A phenylalanine in a helical stretch of the target, the bacterial nitrogen regulatory protein P-II, lies where both helices of a 77-residue minibinder close around it.

The target sequence: MNEIKLHPLKKLEIILQGEHREFATDLLDRAGVKGYTIIGNLSGKGAHGMYEGHLMFNEDDVLIMIIAAVPPSLFDSLLEGFLPFFEAHSGVILVSDIQVGRLVKFMG

The starting binder: SIFEAFLARLREILKSFAKIFKTMGRLEAKSPLNAETLRSFLAFYVNHFKSQVLRLLRRFFRALRAEKRAKKRRKRR

Predicted starting complex, target first:
């Protein structure tokens, strides 16, 4: 008897400058996150104005969003791992509680 | 100038990582569990710092070479 059930996960939407992409994906990989999607070439406005750097040396400062659905068991470790980063760099982690109907893909 | 832009960016990178390590130290003092988690990610922070500095250096020397070529063309008479 086979049954597909909705499984509660945390959806993370991590918005940061593109120059930090590899750091963020390395941290997610180390924490055991099985997959994520990256949306590039974003623009936006933060509390301190537009995200701009020095013209000559900020070629990778375009905003990106990394989207991951993670088990709640990994969530606290991920937040703690990112805390120093967001104390020093602009960006945000948006968190939502979701249910996923394709559970087999996320059960490594 | 190229040197002024380079120094400004380098100062930003150094300030960011100084704040990261200061924050890690503060969080470690609050709880041993935070300390263990933060130490497990330390290598990733160090590697990112090195990557940012290396990329800045490459772009700095590229800009210097481009400036020298442009000045050489303007000085031809």
């Amino acid at each position: 008897m086979n049954e597909i059930k909705l499984h509660p996960l945390k959806k993370l939407e991590i918005i940061l400058q593109g120059e930090h992409r590899e750091f963020a994906t390395d941290l997610l990989d180390r924490a055991g996150v099985k997959g994520y999607t990256i949306i590039g070439n974003l623009s936006g406005k933060g509390a301190h104005g537009m995200y701009e750097g020095h013209l000559m040396f900020n070629e990778d400062d375009v905003l990106i969003m990394i989207i991951a659905a993670v088990p709640p068991s990994l969530f606290d470790s991920l937040l703690e791992g990112f805390l120093p980063f967001f104390e020093a760099h602009s960006g945000v982690i948006l968190v939502s509680d979701i249910q996923v109907g394709r559970l087999v893909k996320f059960m490594g | 100038s190229i040197f002024e832009a380079f120094l400004a960016r380098l100062r930003e990178i150094l300030k960011s990582f100084a704040k990261i390590f200061k924050t890690m130290g503060r969080l470690e003092a609050k709880s041993p569990l935070n300390a263990e988690t933060l130490r497990s990610f330390l290598a990733f922070y160090v590697n990112h710092f090195k990557s940012q500095v290396l990329r800045l250096l490459r772009r700095f020397f590229r800009a210097l070479r481009a400036e020298k070529r442009a000045k050489k063309r303007r000085k031809r008479r």

That residue is the target's Phe57. Elsewhere, the binder covers a largely nonpolar patch around the target's Phe23, Pro84 and Phe85, and meets acidic residues such as Glu19. All structures and binding outcomes here are computed, not measured, so they may be mistaken. Every substitution is in the binder, and each mutant is built from the best design so far.

## Phe6Val and Arg9Leu

The binder's Phe6 and Arg9 both rest against the target's Phe57, and Arg9 forms a salt bridge with its Glu19. What do Phe6Val and Arg9Leu do to engagement? It is predicted to be far weaker, with no reliable binding pose. Shrinking a ring and removing a charge could each be costly, and this mutant cannot separate them.

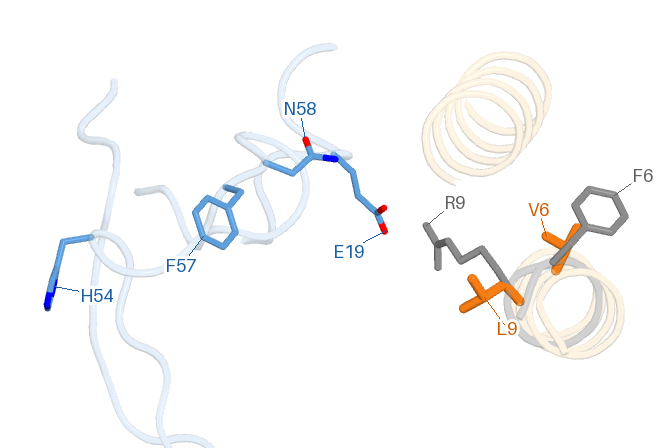
Arg9Leu and Phe6Val near the target's Glu19 and Phe57, with old side chains in gray, new ones in orange and target residues in blue. Each close-up shows one of several predicted models, with close polar atoms joined by dashes; the text counts only contacts that most of the models share.

## Lys19Ile and Tyr45His

The binder's Lys19 hydrogen-bonds to the backbone of the target's Glu87. Its Tyr45 lies against the target's Phe23, Pro84 and Phe85 and hydrogen-bonds to the backbone at Gly81 and Phe85. How do Lys19Ile and Tyr45His compare with the start? Binding is likely impaired. Both new residues keep the nonpolar contacts but lose the hydrogen bonds, which may explain the decline.

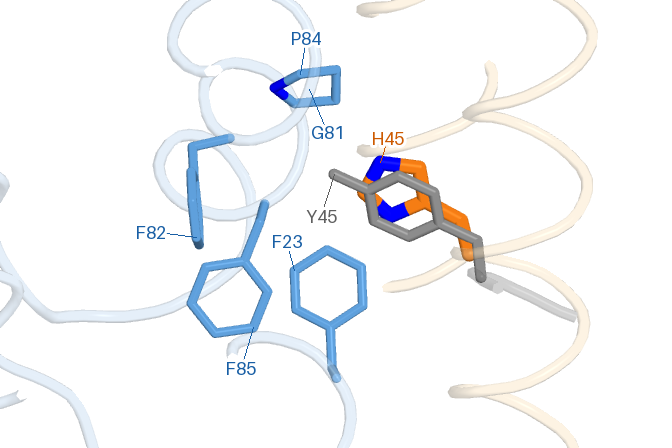
Tyr45His beside the target's Phe23, Gly81, Pro84 and Phe85.

## Tyr45Phe

Does Tyr45Phe, which removes only the hydroxyl that reaches the target's backbone, favor binding or disfavor it? The prediction disfavors it, and the binder no longer settles into a convincing position. Since the ring is unchanged, the hydroxyl appears to matter, probably by satisfying backbone groups in an otherwise greasy patch.

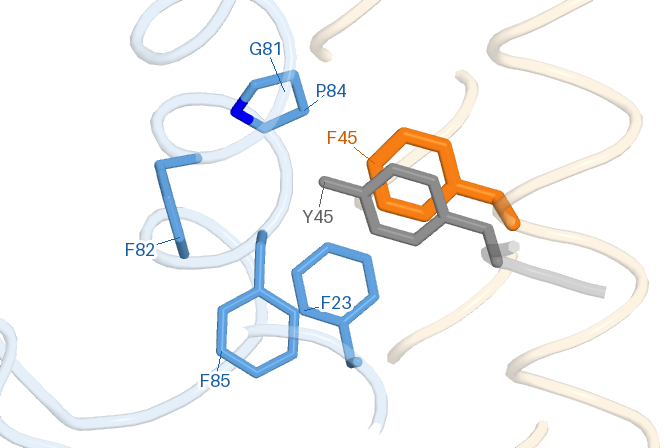
Tyr45Phe with the target's Phe23, Gly81, Pro84 and Phe85.

## Leu38Tyr, Gln52Leu and Lys75Gly

The binder's Leu38 touches the target's Pro84, Gln52 grazes its Glu19, His20 and His89, and Lys75 has no lasting partner. With Leu38Tyr, Gln52Leu and Lys75Gly, does binding go up or down? It holds about steady in the model. Tyr38 loses hold of the target while Leu52 settles against its Glu19, so small effects may cancel. The starting design stays.

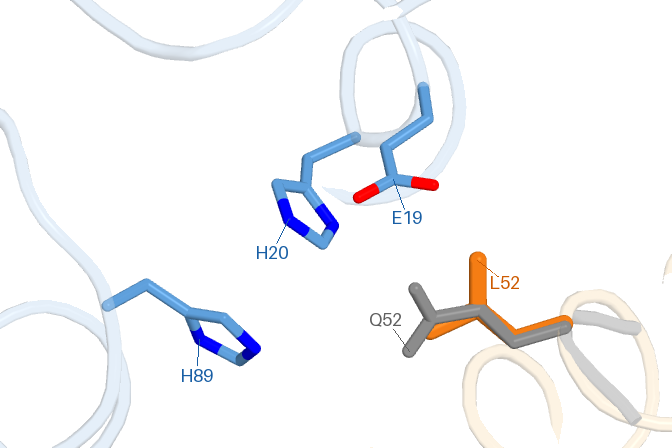
Gln52Leu near the target's Glu19, His20 and His89.

## Ile20Thr, Arg59Lys and Phe60Lys

The binder's Ile20 covers the target's Pro84 and Ala88. Its Arg59 and Phe60 flank the target's Phe57, with Arg59 also pairing with the target's Glu59 and Asp60. Do Ile20Thr, Arg59Lys and Phe60Lys bring a penalty or a bonus? A large predicted penalty, and no trustworthy pose. Making nonpolar contacts polar in both patches at once is a plausible cause.

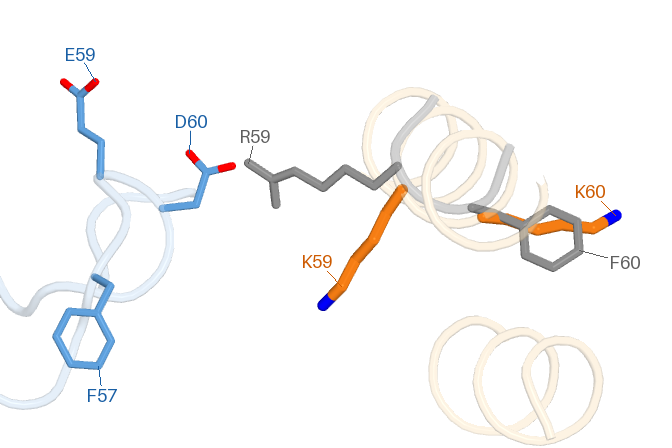
Arg59Lys and Phe60Lys by the target's Phe57, Glu59 and Asp60.

## Arg9Lys, Lys19Ile and Ala63Leu

The binder's Arg9 pairs with the target's Glu19, Lys19 bonds to the backbone of its Glu87, and Ala63 only brushes its Met56. What follows from Arg9Lys, Lys19Ile and Ala63Leu? Probably stronger engagement, and this becomes the best design so far.

Lys9 keeps the salt bridge and adds a hydrogen bond to the target's Asn58. Ile19 lies against the target's Glu87 and Ala88, and Leu63 reaches both its Met56 and Phe57. The extra nonpolar cover could help, though no substitution is isolated. Ile19's presence here also points to Tyr45His as the earlier liability.

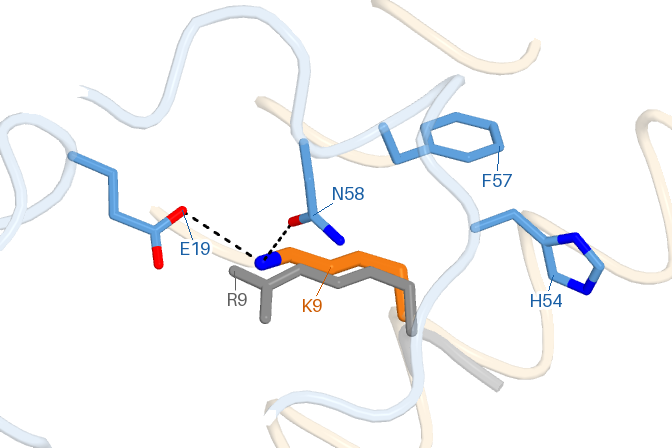
Arg9Lys among the target's Glu19, Phe57 and Asn58.

## Tyr45Met

The binder's Tyr45 still fills the patch by the target's Phe23 and Phe85 and bonds to its backbone. How does Tyr45Met compare with the best design so far? Binding is likely much impaired, with no dependable pose. Methionine offers neither ring nor hydroxyl, and like histidine and phenylalanine it presumably cannot reproduce tyrosine's combination of packing and hydrogen bonding.

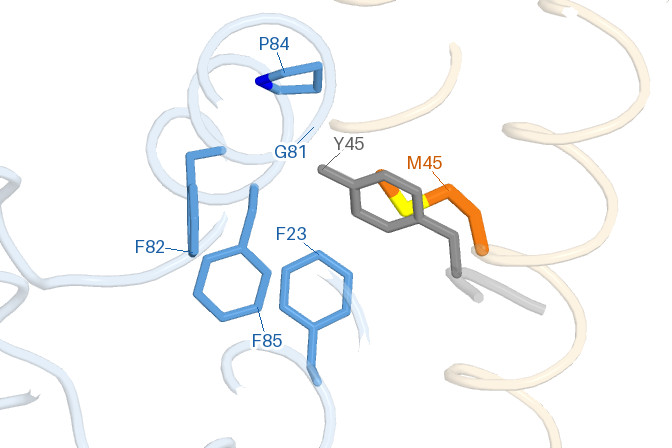
Tyr45Met facing the target's Phe23, Gly81, Pro84 and Phe85.

## Phe60Met and Leu63Val

The binder's Phe60 and Leu63 both touch the target's Phe57, and Leu63 also meets its Met56. Do Phe60Met and Leu63Val favor binding or disfavor it? They are predicted to disfavor it. Met60 makes no lasting contact, and Val63 scarcely reaches the target's Met56. The binder's Ala5 and Phe6 also lose the target's Phe57, suggesting that the whole enclosure loosens, despite new salt bridges to its Asp60.

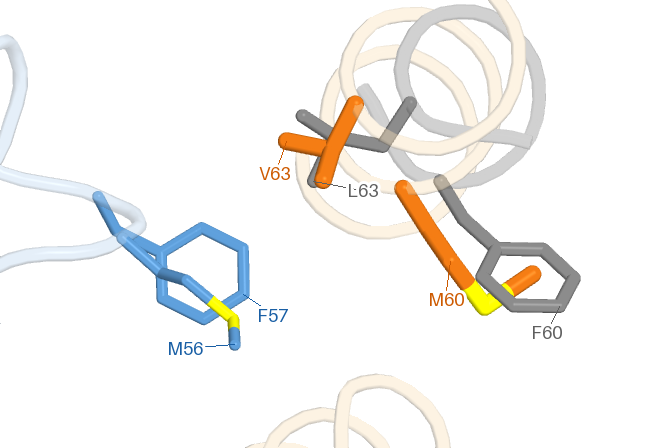
Leu63Val and Phe60Met beside the target's Met56 and Phe57.

## Ile20Gly, Gln52Phe and Arg59Leu

The binder's Ile20 sits over the target's Pro84, Gln52 skims its Glu19 and His20, and Arg59 meets its Phe57 and Glu59. Which way does binding move with Ile20Gly, Gln52Phe and Arg59Leu? Predicted binding drops sharply, and no clear pose emerges. Glycine removes a packing side chain and tends to destabilize helices, but the added ring or lost charge could also be responsible.

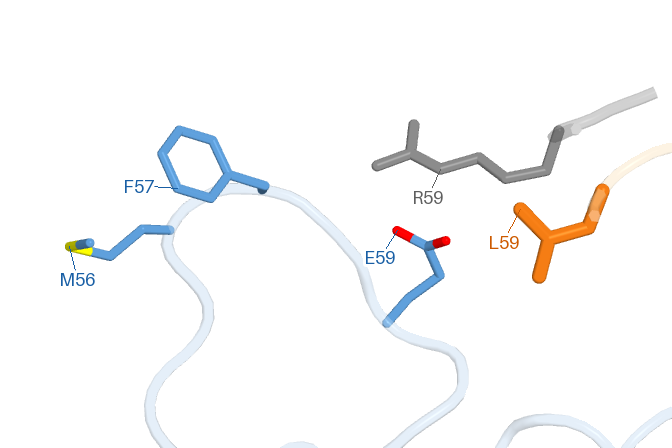
Arg59Leu near the target's Met56, Phe57 and Glu59.

## Phe44Ile and Arg59Lys

The binder's Phe44 leans on the target's Asp26 and Arg30, while Arg59 forms its salt bridge with the target's Glu59. Is there a cost or a gain from Phe44Ile and Arg59Lys? A predicted gain, and both are carried forward.

Ile44 keeps the old contacts and adds the target's Phe23, while the binder's Phe41 gains the target's Ala31 and Ser77. Lys59 stays against the target's Phe57 and trades the salt bridge for a hydrogen bond to the Met56 backbone. The helix may sit more snugly, although either substitution could be the cause.

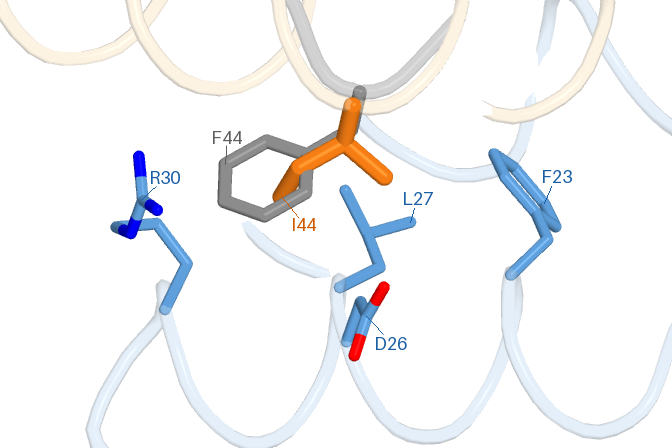
Phe44Ile among the target's Phe23, Asp26, Leu27 and Arg30.

## Lys9Arg and Leu33Ile

The binder's Lys9 engages the target's Glu19, Phe57 and Asn58, and Leu33 touches its Ser77 and Glu80. What do Lys9Arg and Leu33Ile mean for engagement? Probably little change, and neither is kept. Arg9 makes the same salt bridge and hydrogen bond, while Ile33 loses contact. Either positive side chain seems to serve at position 9.

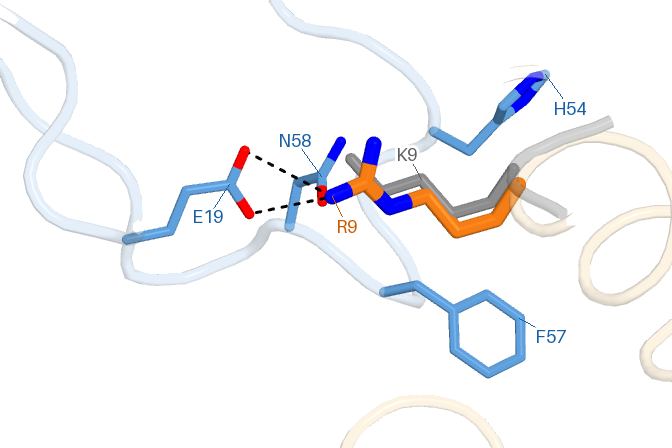
Lys9Arg with the target's Glu19, Phe57 and Asn58.

## Ser51Arg

The binder's Ser51 has no regular contact with the target. How does Ser51Arg measure up? Binding is likely improved, giving a new best design so far. Arg51 lies along the target's Glu22 and forms a salt bridge with its Asp26, while the binder's Arg55 now pairs with that Glu22. A long, positive side chain apparently reaches an acidic stretch that serine cannot.

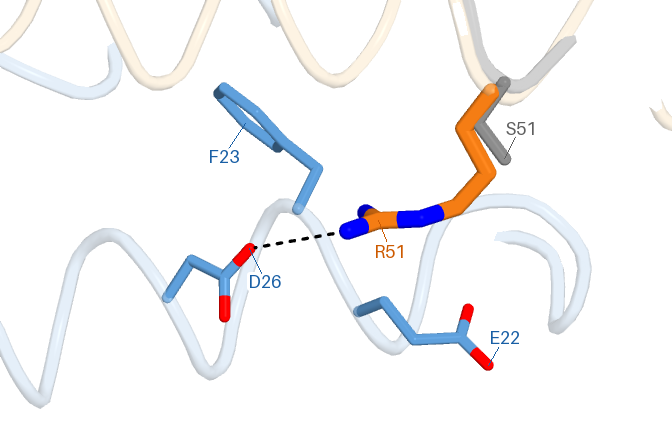
Ser51Arg by the target's Glu22, Phe23 and Asp26.

## Glu4Arg

The binder's Glu4 also lacks a consistent partner on the target. Does Glu4Arg favor binding or disfavor it? Neither, the prediction suggests, and it is not adopted. Arg4 finds no partner either, so positive charge seems of little use unless it can reach an acidic group.

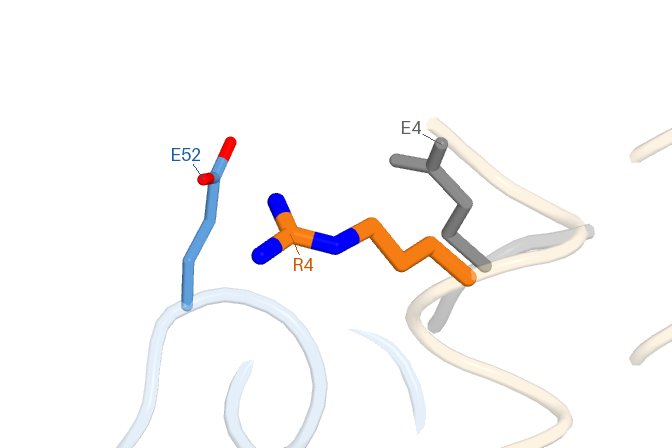
Glu4Arg and the target's Glu52.

## Leu38Arg

The binder's Leu38 rests on the target's Pro84. Does Leu38Arg send binding up or down? Computed binding stays about level, and leucine remains. Arg38 loses the contact, while the binder's Ser31 and Leu33 pick up the target's Glu80. As with tyrosine earlier, this position appears tolerant, perhaps because its neighbors can rearrange.

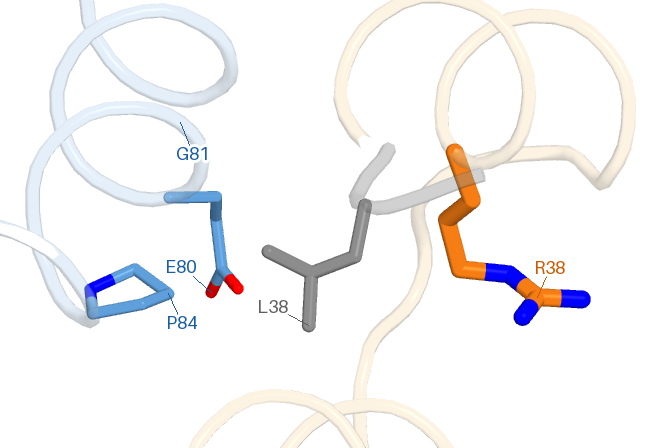
Leu38Arg near the target's Glu80, Gly81 and Pro84.

## Leu27Phe and Leu63Ser

The binder's Leu27 touches the target's Leu83 and Pro84, and Leu63 covers its Met56 and Phe57. Penalty or bonus from Leu27Phe and Leu63Ser? The model gives a penalty. Phe27 exchanges the target's Pro84 for Glu80, and Ser63 loses contact altogether. The result fits a need for nonpolar bulk at position 63, as with valine, though Phe27 may contribute.

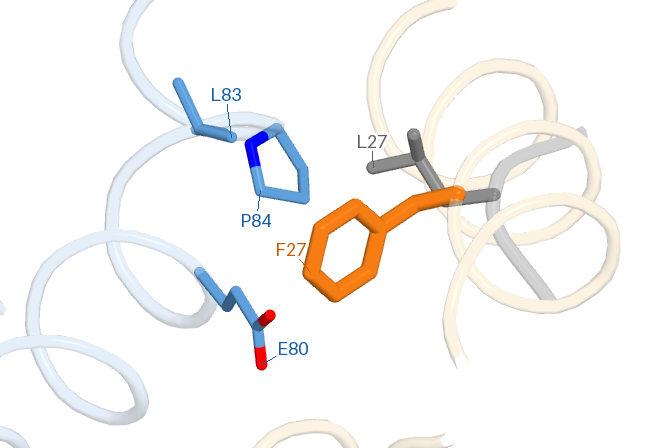
Leu27Phe beside the target's Glu80, Leu83 and Pro84.

## Gln52Leu and Leu54Arg

The binder's Gln52 now hydrogen-bonds to the target's His20, while Leu54 stays clear of the interface. What happens to engagement with Gln52Leu and Leu54Arg? It is probably stronger, and both are kept.

Leu52 gives up the hydrogen bond and nestles against the target's Glu19 and His20. Arg54 makes no lasting contact, though its charge may suit the acidic surface. Leu52 appeared earlier in a mutant with no predicted gain, so the benefit may depend on its surroundings or come from Arg54.

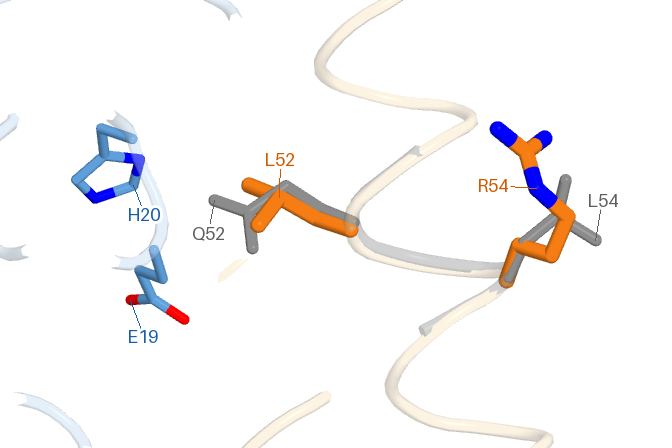
Gln52Leu and Leu54Arg with the target's Glu19 and His20.

## Asn34Asp

The binder's Asn34 only grazes the target's Glu80. Where does Asn34Asp stand against the best design so far? Binding is likely comparable, and asparagine stays. Asp34 makes no contact, and nearby binder residues gain some and lose others, as might be expected at an adaptable edge.

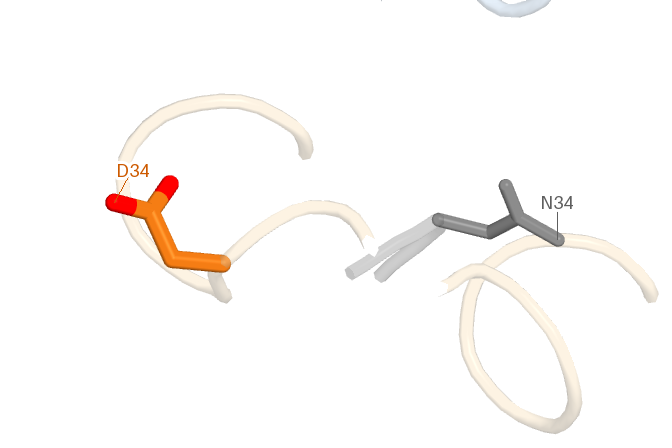
Asn34Asp, with the old binder laid onto the new pose and no target residue close enough to draw.

## Phe6Ala, Pro32Met and Phe60Lys

The binder's Phe6 and Phe60 both press against the target's Phe57, while Pro32 has no regular partner. Do Phe6Ala, Pro32Met and Phe60Lys favor binding or disfavor it? The prediction goes against them. Ala6 and Lys60 lose contact, and Met32 just brushes the target's Glu80. The binder's Ala5 and Lys9 also let go of the target's Phe57, which suggests that the aromatic rings help organize this patch.

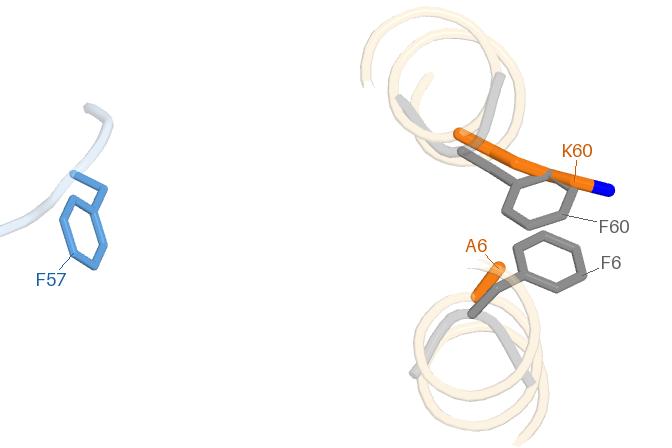
Phe6Ala and Phe60Lys around the target's Phe57.

## Glu12Asp

The binder's Glu12 sits close to the like charge of the target's Glu19. Does binding rise or fall with Glu12Asp? It is predicted to hold roughly steady, so glutamate stays. The shorter Asp12 avoids the close approach but gains no partner, and any repulsion was presumably mild.

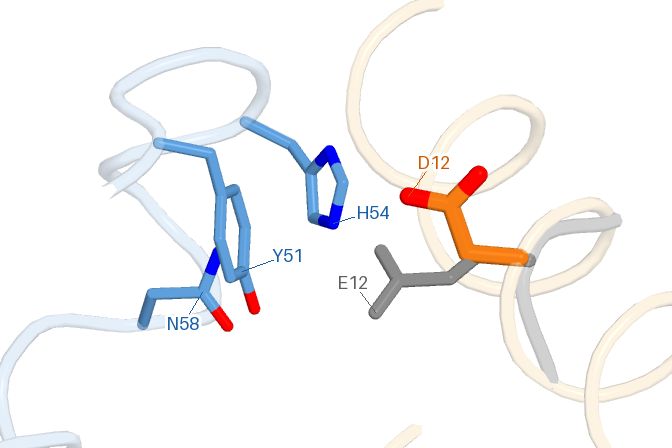
Glu12Asp near the target's Tyr51, His54 and Asn58.

## What this target wants

The best design overall carries Arg9Lys, Lys19Ile, Phe44Ile, Ser51Arg, Gln52Leu, Leu54Arg, Arg59Lys and Ala63Leu. It is predicted to bind far better than the start, with a confidently modelled interface.

Its sequence: SIFEAFLAKLREILKSFAIIFKTMGRLEAKSPLNAETLRSFLAIYVNHFKRLVRRLLRKFFRLLRAEKRAKKRRKRR

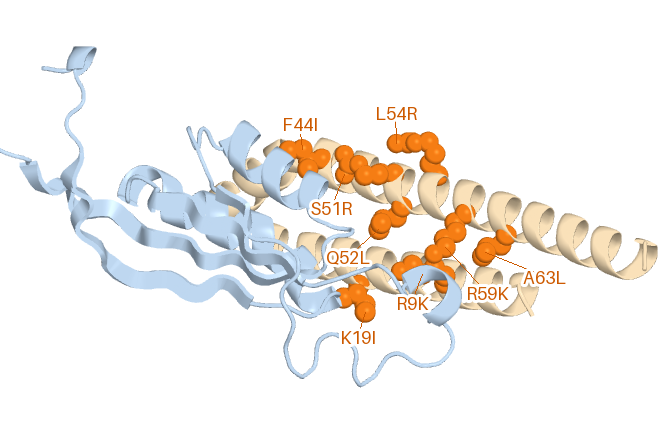
The final complex, with the target in pale blue, the binder in pale orange and side chains that differ from the start as orange spheres.

The predictions favor tyrosine at binder position 45, with its ring against the target's Phe23, Pro84 and Phe85 and its hydroxyl bonded to the backbone. Every replacement tried there fares worse. Nonpolar binder residues, including Ile20, Leu27, Phe41 and Ile44, extend that patch.

They also favor bulky, nonpolar side chains around the target's Phe57, supplied by the binder's Phe6, Phe60 and Leu63, although this evidence comes from combined substitutions. Lys59 adds a backbone hydrogen bond alongside them.

Positive charge is favored where it reaches an acid: lysine or arginine at binder position 9 for the target's Glu19, and arginine at 51 and 55 for its Asp26 and Glu22. Binder positions 4, 12, 34 and 38 seem forgiving. The changes to avoid, on these predictions, are losing the Tyr45 hydroxyl, thinning the cover around the target's Phe57, and putting small or polar residues at binder position 20.